A nanobody against a phasin domain

The nanobody covers a helical surface of a phasin domain-containing protein from Desulfosarcina, where acidic and basic side chains mix with small polar residues and a few hydrophobic ones. All structures and outcomes here come from computation, not from measured affinities.

Target sequence: MEMNNFVNQMIKFNQSLFDSTFETSVQFQDQVEKAANTMMDQAEWLPGEGRKIYDTAVEAYKAGRSNFKTYIDDGFQQAGNLFK

Starting nanobody: QVQLQESGGGLVQAGGSLRLSCAASERNRYFARFGWFRQGPGKEREFAAAILTSDGSTYYADSVKGRFTISRDNDKNTVYLQMNSLKPDDTAVYYCAAGYTSSTYYIDRADYYNYWGQGTQVTVSS

This is the structural model for those sequences.
């Protein structure tokens, strides 16, 4: 009983640490995207196809970032289930 | 596979109002933009409104400007479309769309949104 409570608290602590780190990283990455979008807006020599490639790459990266977070959340949920 | 869920559609008299809602069905979907598109009978899907989550900037088609208001709940991955002064021409299936990029380059083009809801019917009777 007390060992399971300790392990569950460790799991919750690590999940909270991950969530905080992930959120901070996302905020930084979103600021980088904002700056990059401003640069791309000013690159009038870049044709629409090149802009579309850039936007598509950003879209794919952020979708993968979302999938990664979900994968990690599922891992914490499964670990928590083992020590109920 | 991410899905969006619309709600709030229905039948309303001309001049009336409806409020549509859209939320992501899956967790951890941090979309940077949301859009509303509509498809009337026998017509192509057309842009209605969009919002950026980063600064709250909004964009409207001329046909709905001043009558429709797009907004977002700060606490949720949920967007709303408040539709006022509805006209029979507003009759359509309304689709919620979303994307992760914060770019505005293609904000009014349906083929540049990667995530879509099933649609909700709005019918405006005269």
């Amino acid at each position: 009983m007390e060992m399971n409570n300790f392990v569950n608290q460790m799991i919750k602590f690590n999940q909270s640490l991950f969530d905080s780190t992930f959120e901070t990283s996302v905020q930084f990455q979103d600021q980088v995207e904002k700056a990059a979008n401003t640069m791309m807006d000013q690159a009038e020599w870049l044709p629409g196809e090149g802009r579309k490639i850039y936007d598509t790459a950003v879209e794919a990266y952020k979708a993968g970032r979302s999938n990664f977070k979900t994968y990690i959340d599922d891992g914490f949920q499964q670990a928590g289930n083992l020590f109920k | 596979q991410v899905q969006l869920q619309e709600s709030g559609g229905g039948l309303v008299q001309a001049g009336g109002s409806l409020r549509l809602s859209c939320a992501a069905s899956e967790r951890n979907r941090y979309f940077a933009r949301f859009g509303w598109f509509r498809q009337g009978p026998g017509k192509e899907r057309e842009f209605a409104a969009a919002i950026l989550t980063s600064d709250g900037s909004t964009y409207y088609a001329d046909s709905v400007k001043g009558r429709f208001t797009i907004s977002r709940d700060n606490d949720k991955n949920t967007v709303y479309l408040q539709m006022n002064s509805l006209k029979p021409d507003d009759t359509a299936v309304y689709y919620c769309a979303a994307g992760y990029t914060s770019s505005t380059y293609y904000i009014d083009r349906a083929d540049y949104y990667n995530y879509w809801g099933q649609g909700t019917q709005v019918t405006v009777s005269s």

Numbering runs sequentially along each chain, not by an antibody scheme. At the start, the binder's CDR1 lies along target residues Ser66 to Asp74, while CDR3 reaches from target Glu33 to Ser66. Every swap is in the binder, and each trial is compared with the parent sequence, the best design up to that point.

1. True or false: G99S, Y106L and N114T change predicted binding very little. False; it improves, and all three swaps carry forward. Asn114 rested against target Glu59, whereas Thr114 hydrogen bonds to it, a plausible source of the gain. Position 99 still only grazes Glu59, and Leu106 gives up the tyrosine's contact with target Lys52. CDR1 also changes partners: Tyr30 engages target Phe22 and Glu23 while Asn28 loses its hydrogen bonds.

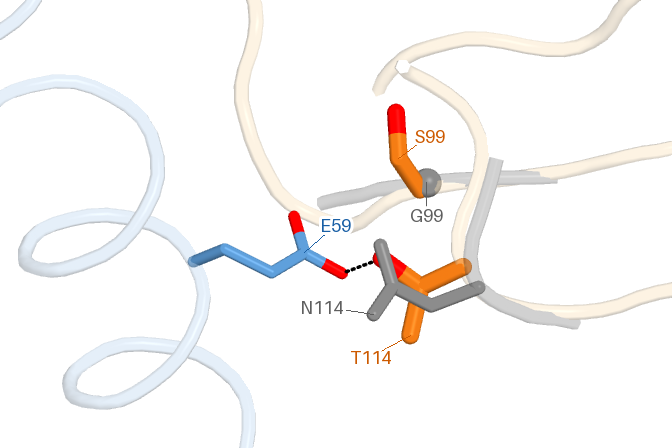
N114T and G99S beside target Glu59, with old side chains gray, new ones orange and target residues blue. Each close-up shows one of several predicted models, with close polar atoms joined by dashes; the text counts only contacts that most of the models share.

2. How do S99G, L106Y and Y112K affect the computed favourability of binding? It goes down. Tyr112 lay against target Lys52, but Lys112 only brushes Lys52 and Asp55, and the restored Tyr106 finds no lasting partner. Binder Thr114 loses its hydrogen bond to target Glu59, which may outweigh the new salt bridge from binder Arg33 to that residue.

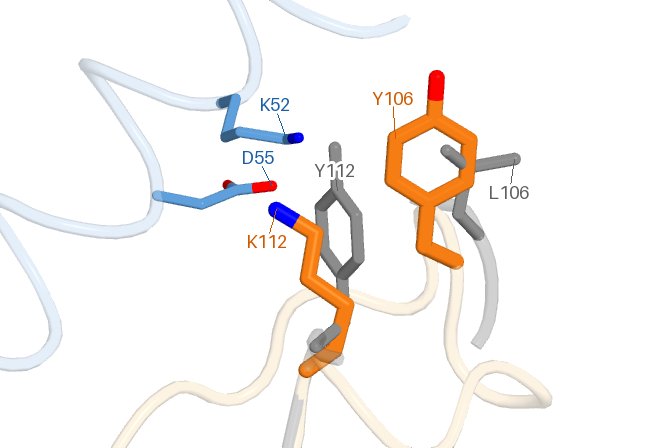
Y112K and L106Y with target Lys52 and Asp55.

3. Say we engineer in Y30F, T104V and Y112R. Is a gain, a loss or no real change predicted? No real change, so the parent sequence stays. Phe30 loses the tyrosine's hydrogen bond to target Glu23 and its packing against Phe22, Glu23 and Val26. In possible compensation, Arg112 forms a salt bridge with target Asp55 and binder Asn28 regains hydrogen bonds. Position 104 stays peripheral.

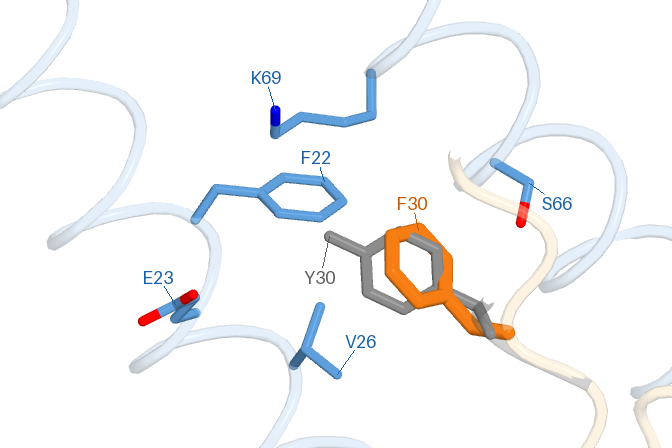
Y30F with target Phe22, Glu23, Val26, Ser66 and Lys69.

4. With S99Y, T101Y and T104H, would you expect a stronger or weaker binder? Much weaker, with no reliable model of the complex. Thr101 had hydrogen bonded to target Glu33 and, through its backbone, to Glu59; Ser99 and Thr104 were marginal contacts. Three rings in place of small side chains may crowd this part of CDR3.

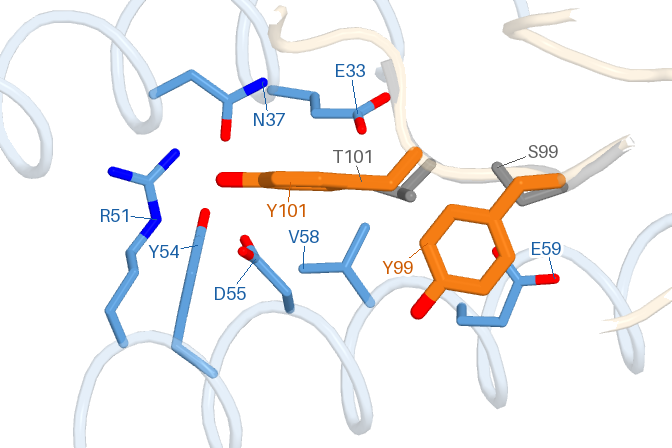
T101Y and S99Y laid onto the parent's pose, with target residues including Glu33, Val58 and Glu59.

5. True or false: Y30T, Y100G and S103R make little difference to predicted binding. False; it deteriorates sharply, and the binder cannot be placed with confidence. Tyr100 had packed against target Glu59, Lys62, Ala63 and Ser66, which glycine has no side chain to cover. Ser103 had hydrogen bonded to target Arg51 and Asp55, where an arginine might be repelled by Arg51. The ring of Tyr30 beside target Phe22 also goes.

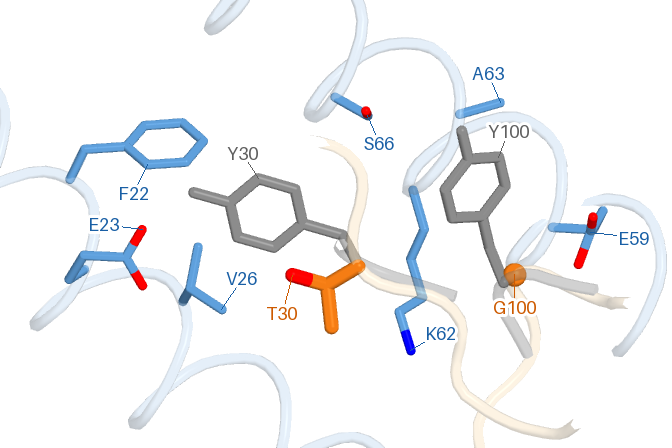
Y100G and Y30T laid onto the parent's pose, with target residues including Phe22, Glu23, Glu59 and Lys62.

6. What do Y112H, T114V and Y115K do to the modelled favourability of binding? It falls. Valine matches threonine's shape but lacks its hydroxyl, so Val114 touches target Glu59 without a hydrogen bond, which may explain part of the loss. His112 keeps only a faint contact with target Lys52, and Lys115 loses the tyrosine's light touch on Glu59 and Ala63.

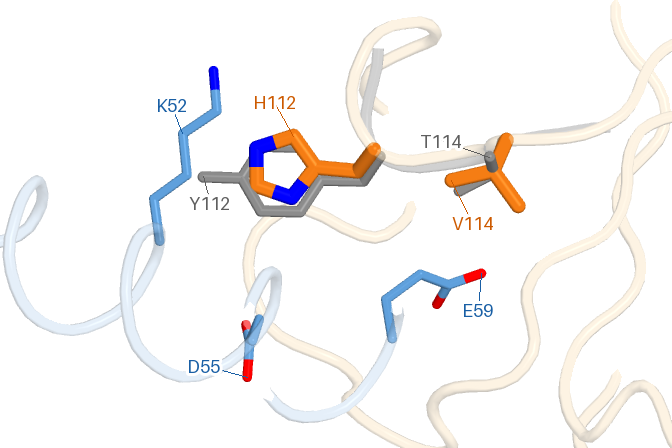
T114V and Y112H with target Lys52, Asp55 and Glu59.

7. Suppose we introduce S99T, Y100G and Y115H. Predicted gain, loss or no real change? A large loss. Gly100 keeps a backbone hydrogen bond to target Lys62 but loses the one to Glu59 and all the ring's packing, the likeliest cause. Binder Tyr30 also lets go of target Phe22 and Glu23. A new hydrogen bond from Thr99 to Glu59 does not make up the difference, and His115 remains marginal.

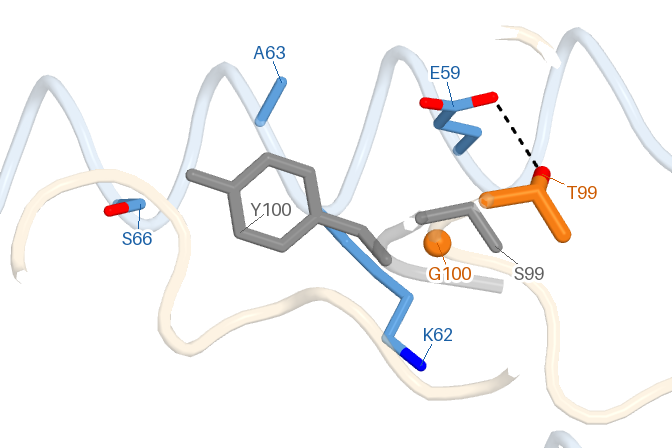
Y100G and S99T with target Glu59, Lys62, Ala63 and Ser66.

8. Would R27N, S102F and Y105E give a stronger or weaker binder in the model? A far weaker one. Asn27 loses the arginine's salt bridge to target Asp74. Phe102 lies against target Asp30, Glu33 and Lys34, but cannot make serine's side-chain hydrogen bonds to Glu33 and Asn37. Glu105 trades packing on target Arg51 for a place beside Asp41, where like charges probably repel.

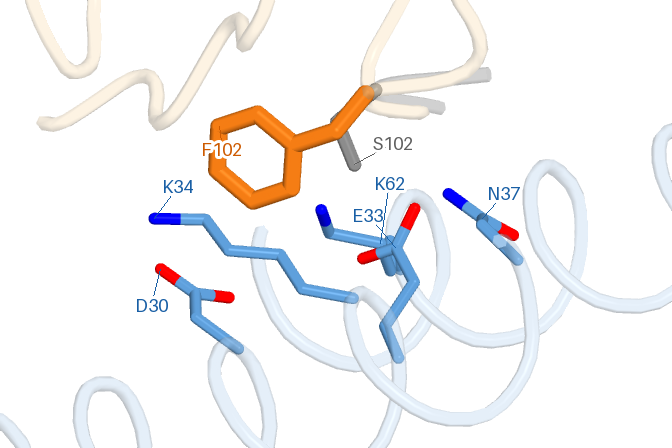
S102F with target Asp30, Glu33, Lys34, Asn37 and Lys62.

9. True or false: R27Q, S54L and Y105S leave computed binding much as it was. False; it worsens greatly, and no dependable pose emerges. Glutamine lacks the charge that paired Arg27 with target Asp74, and serine lacks the ring that Tyr105 laid against target Arg51. Ser54, in CDR2, had no lasting contact. The separate effects cannot be told apart.

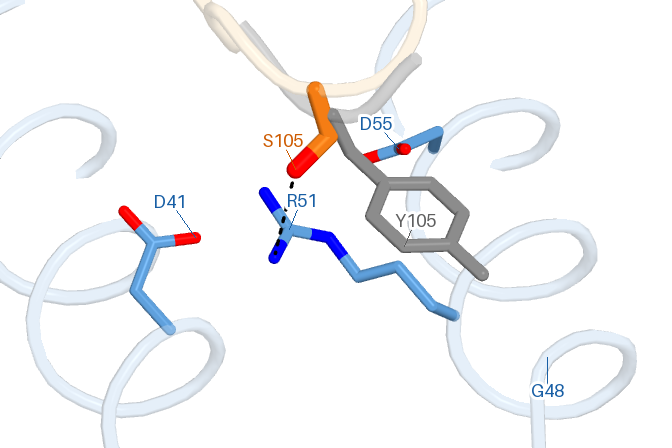
Y105S with target Asp41, Gly48, Arg51 and Asp55.

10. How does the predicted favourability of binding respond to A32S, D111E and Y113W? It goes up, and these swaps join the parent sequence. Ala32 only grazed target Lys62, while Ser32 hydrogen bonds to it. That added hydroxyl is the most evident explanation, since Glu111 loses the aspartate's salt bridge to target Lys52 and position 113 has no regular target contact before or after.

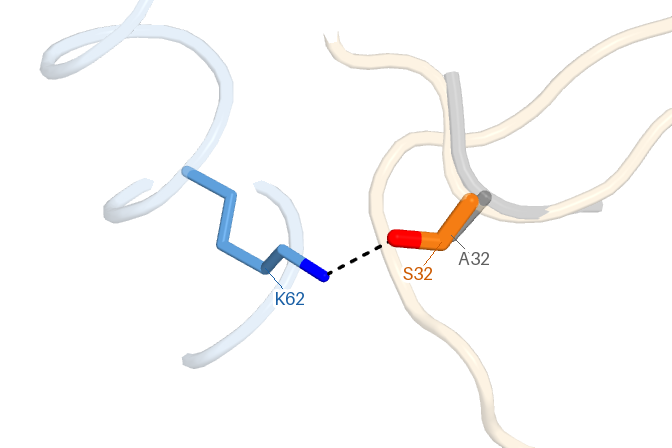
A32S beside target Lys62.

11. Say we make R29Y, Y100H and Y115N. Does the model show a gain, a loss or no real change? A loss. Tyr29 touches target Ser66 and hydrogen bonds to Asn67, but gives up the arginine's salt bridge to Asp73. His100 keeps both backbone hydrogen bonds and adds another bond to target Glu59, yet no longer packs on Ser66, suggesting that the ring's reach matters. Asn115 stays at the fringe.

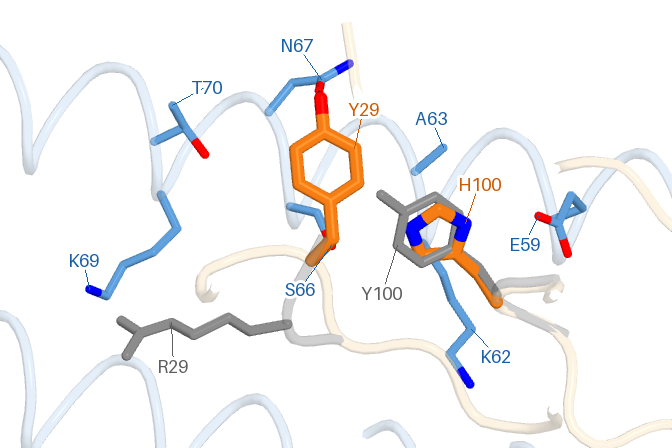
Y100H and R29Y with target residues including Glu59, Lys62, Ser66 and Asn67.

12. If R27Y, S54V and Y115T are made, is the predicted binder stronger or weaker? Neither; it is comparable, and the parent sequence is kept. Tyr27 still lies against target Thr70 but loses the salt bridge to Asp74 and a backbone bond to Ser66. Val54 gains contact with target Lys34, perhaps offsetting this, and Thr115 has no steady partner. The salt bridge thus seems dispensable in this combination.

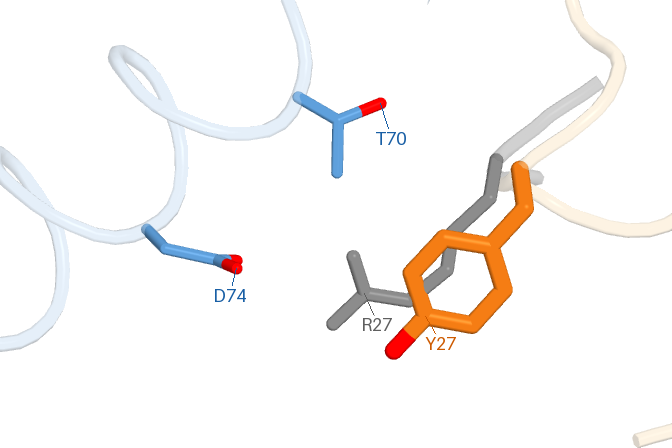
R27Y with target Thr70 and Asp74.

13. True or false: R27E, Y100D and T114V hardly alter modelled binding. False; it drops steeply, leaving no trustworthy pose. Glu27 and Asp100 would put negative charges near target Asp74 and Glu59 respectively, where arginine had formed a salt bridge and tyrosine had packed. Val114 again removes a hydroxyl that bonded to Glu59. Repulsion and lost contacts probably both contribute.

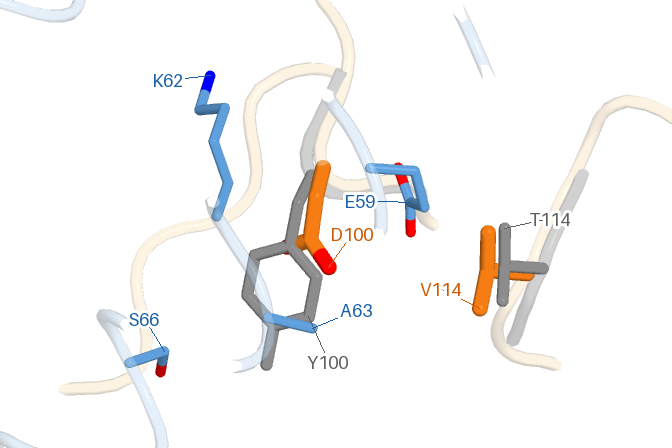
Y100D and T114V laid onto the parent's pose, with target Glu59, Lys62, Ala63 and Ser66.

14. What happens to the computed favourability of binding with Y30D, S102K and Y112H? It falls a long way, and the binder's placement becomes uncertain. Aspartate would bring negative charge to where Tyr30 met target Phe22, Glu23 and Val26. Lysine may be too long to reproduce the hydrogen bonds of Ser102 to target Glu33 and Asn37. The packing of Tyr112 on target Lys52 is also disturbed.

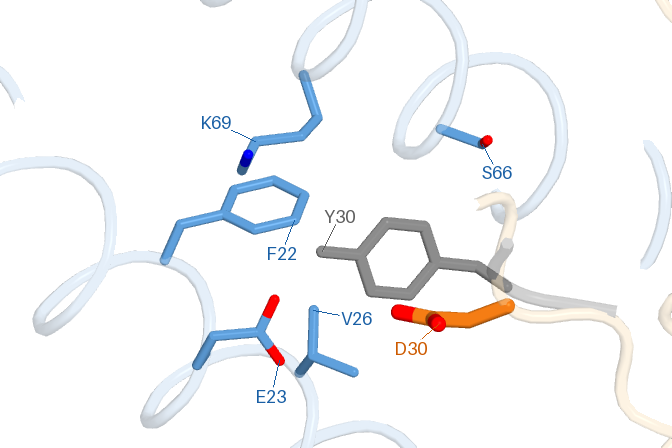
Y30D laid onto the parent's pose, with target Phe22, Glu23, Val26, Ser66 and Lys69.

15. Suppose we build in F31L, R33K, A110P and Y112A. Predicted gain, loss or no real change? A gain, and all four swaps carry forward. None of the new side chains steadily contacts the target, and Ala112 gives up the tyrosine's packing on target Lys52, so their own contacts do not explain it. Binder Glu26 and Asn28 gain hydrogen bonds to target Ser66, perhaps because the loops settle differently.

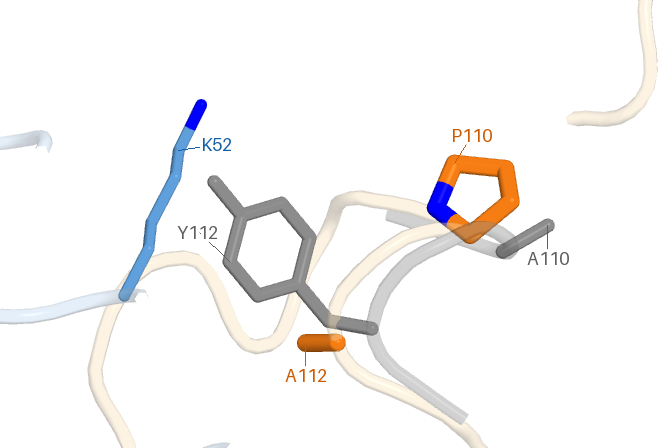
Y112A and A110P with target Lys52.

16. Would you expect Y100I, S103K and Y105K to make a stronger or weaker binder? Far weaker, without a convincing pose. Isoleucine replaces the flat ring that spanned target Glu59, Lys62, Ala63 and Ser66. Ser103 had bonded to target Arg51 and Asp55, and Tyr105 had lain against Arg51 and Lys52, so two lysines here may face positive charges.

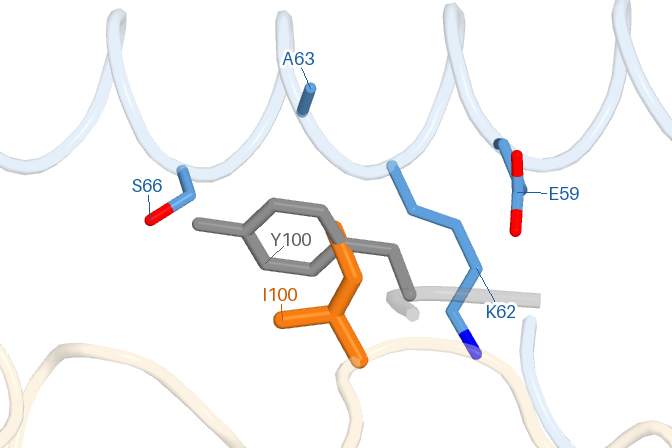
Y100I with target Glu59, Lys62, Ala63 and Ser66.

17. True or false: S32D, S99G, T101K and L106F have little effect on predicted binding. False; it deteriorates greatly, and no pose is well supported. The hydroxyls that bonded Ser32 to target Lys62 and Thr101 to target Glu33 are gone, while positions 99 and 106 had been marginal. Although the new charges look complementary, they may not fit where the hydroxyls did.

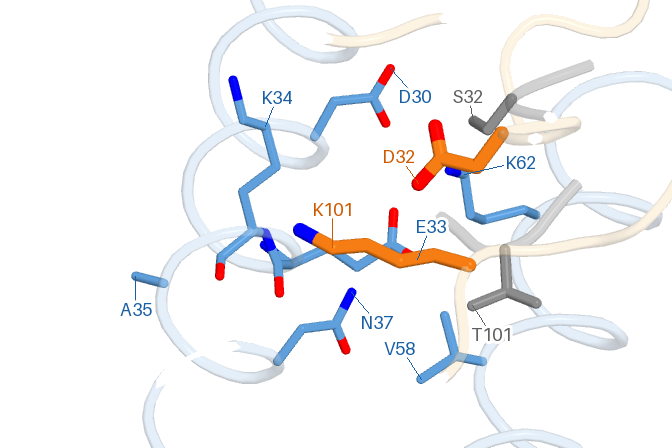
T101K and S32D laid onto the parent's pose, with target residues including Glu33, Asn37 and Lys62.

The best design comes from trial 15 and combines the swaps of trials 1, 10 and 15. Its modelled interface is confident, and it is predicted to bind far better than the start.

Final sequence: QVQLQESGGGLVQAGGSLRLSCAASERNRYLSKFGWFRQGPGKEREFAAAILTSDGSTYYADSVKGRFTISRDNDKNTVYLQMNSLKPDDTAVYYCAASYTSSTYLIDRPEAWTYWGQGTQVTVSS

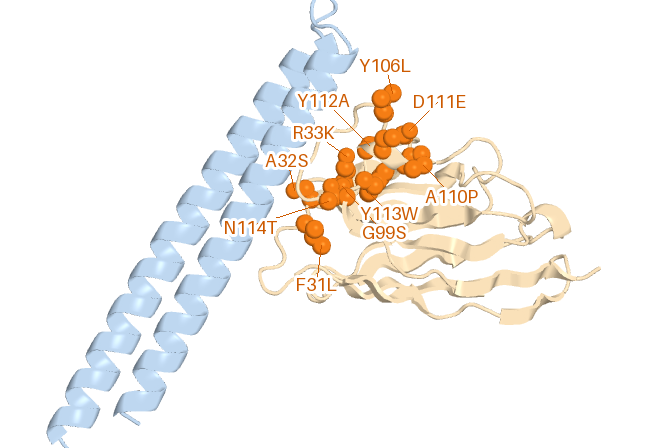
The final complex, with the target pale blue, the binder pale orange and side chains that differ from the start as orange spheres.

Because swaps came in groups, preferences at single positions are inferences. The predictions favor a CDR3 core with Tyr100 across target Glu59, Lys62, Ala63 and Ser66, and Tyr105 against target Arg51 and Lys52. Between them, they favor small hydroxyl side chains: Thr101 for target Glu33, Ser102 for Glu33 and Asn37, and Ser103 for Arg51 and Asp55. Ser32 and Thr114 offer the same chemistry to target Lys62 and Glu59.

In CDR1, the favored design sets Tyr30 against target Phe22, Glu23 and Val26, with binder Glu26 and Asn28 bonding to target Ser66 and Arg27 pairing with target Asp74. There is some latitude here, as combinations containing Phe30 or Tyr27 hold their ground, and position 112 need not touch the target. The predictions argue against replacing either CDR3 core tyrosine, putting bulky or long charged residues at positions 101 to 103, removing the hydroxyl at 114, and placing acidic side chains beside target Glu23, Asp41, Glu59 or Asp74.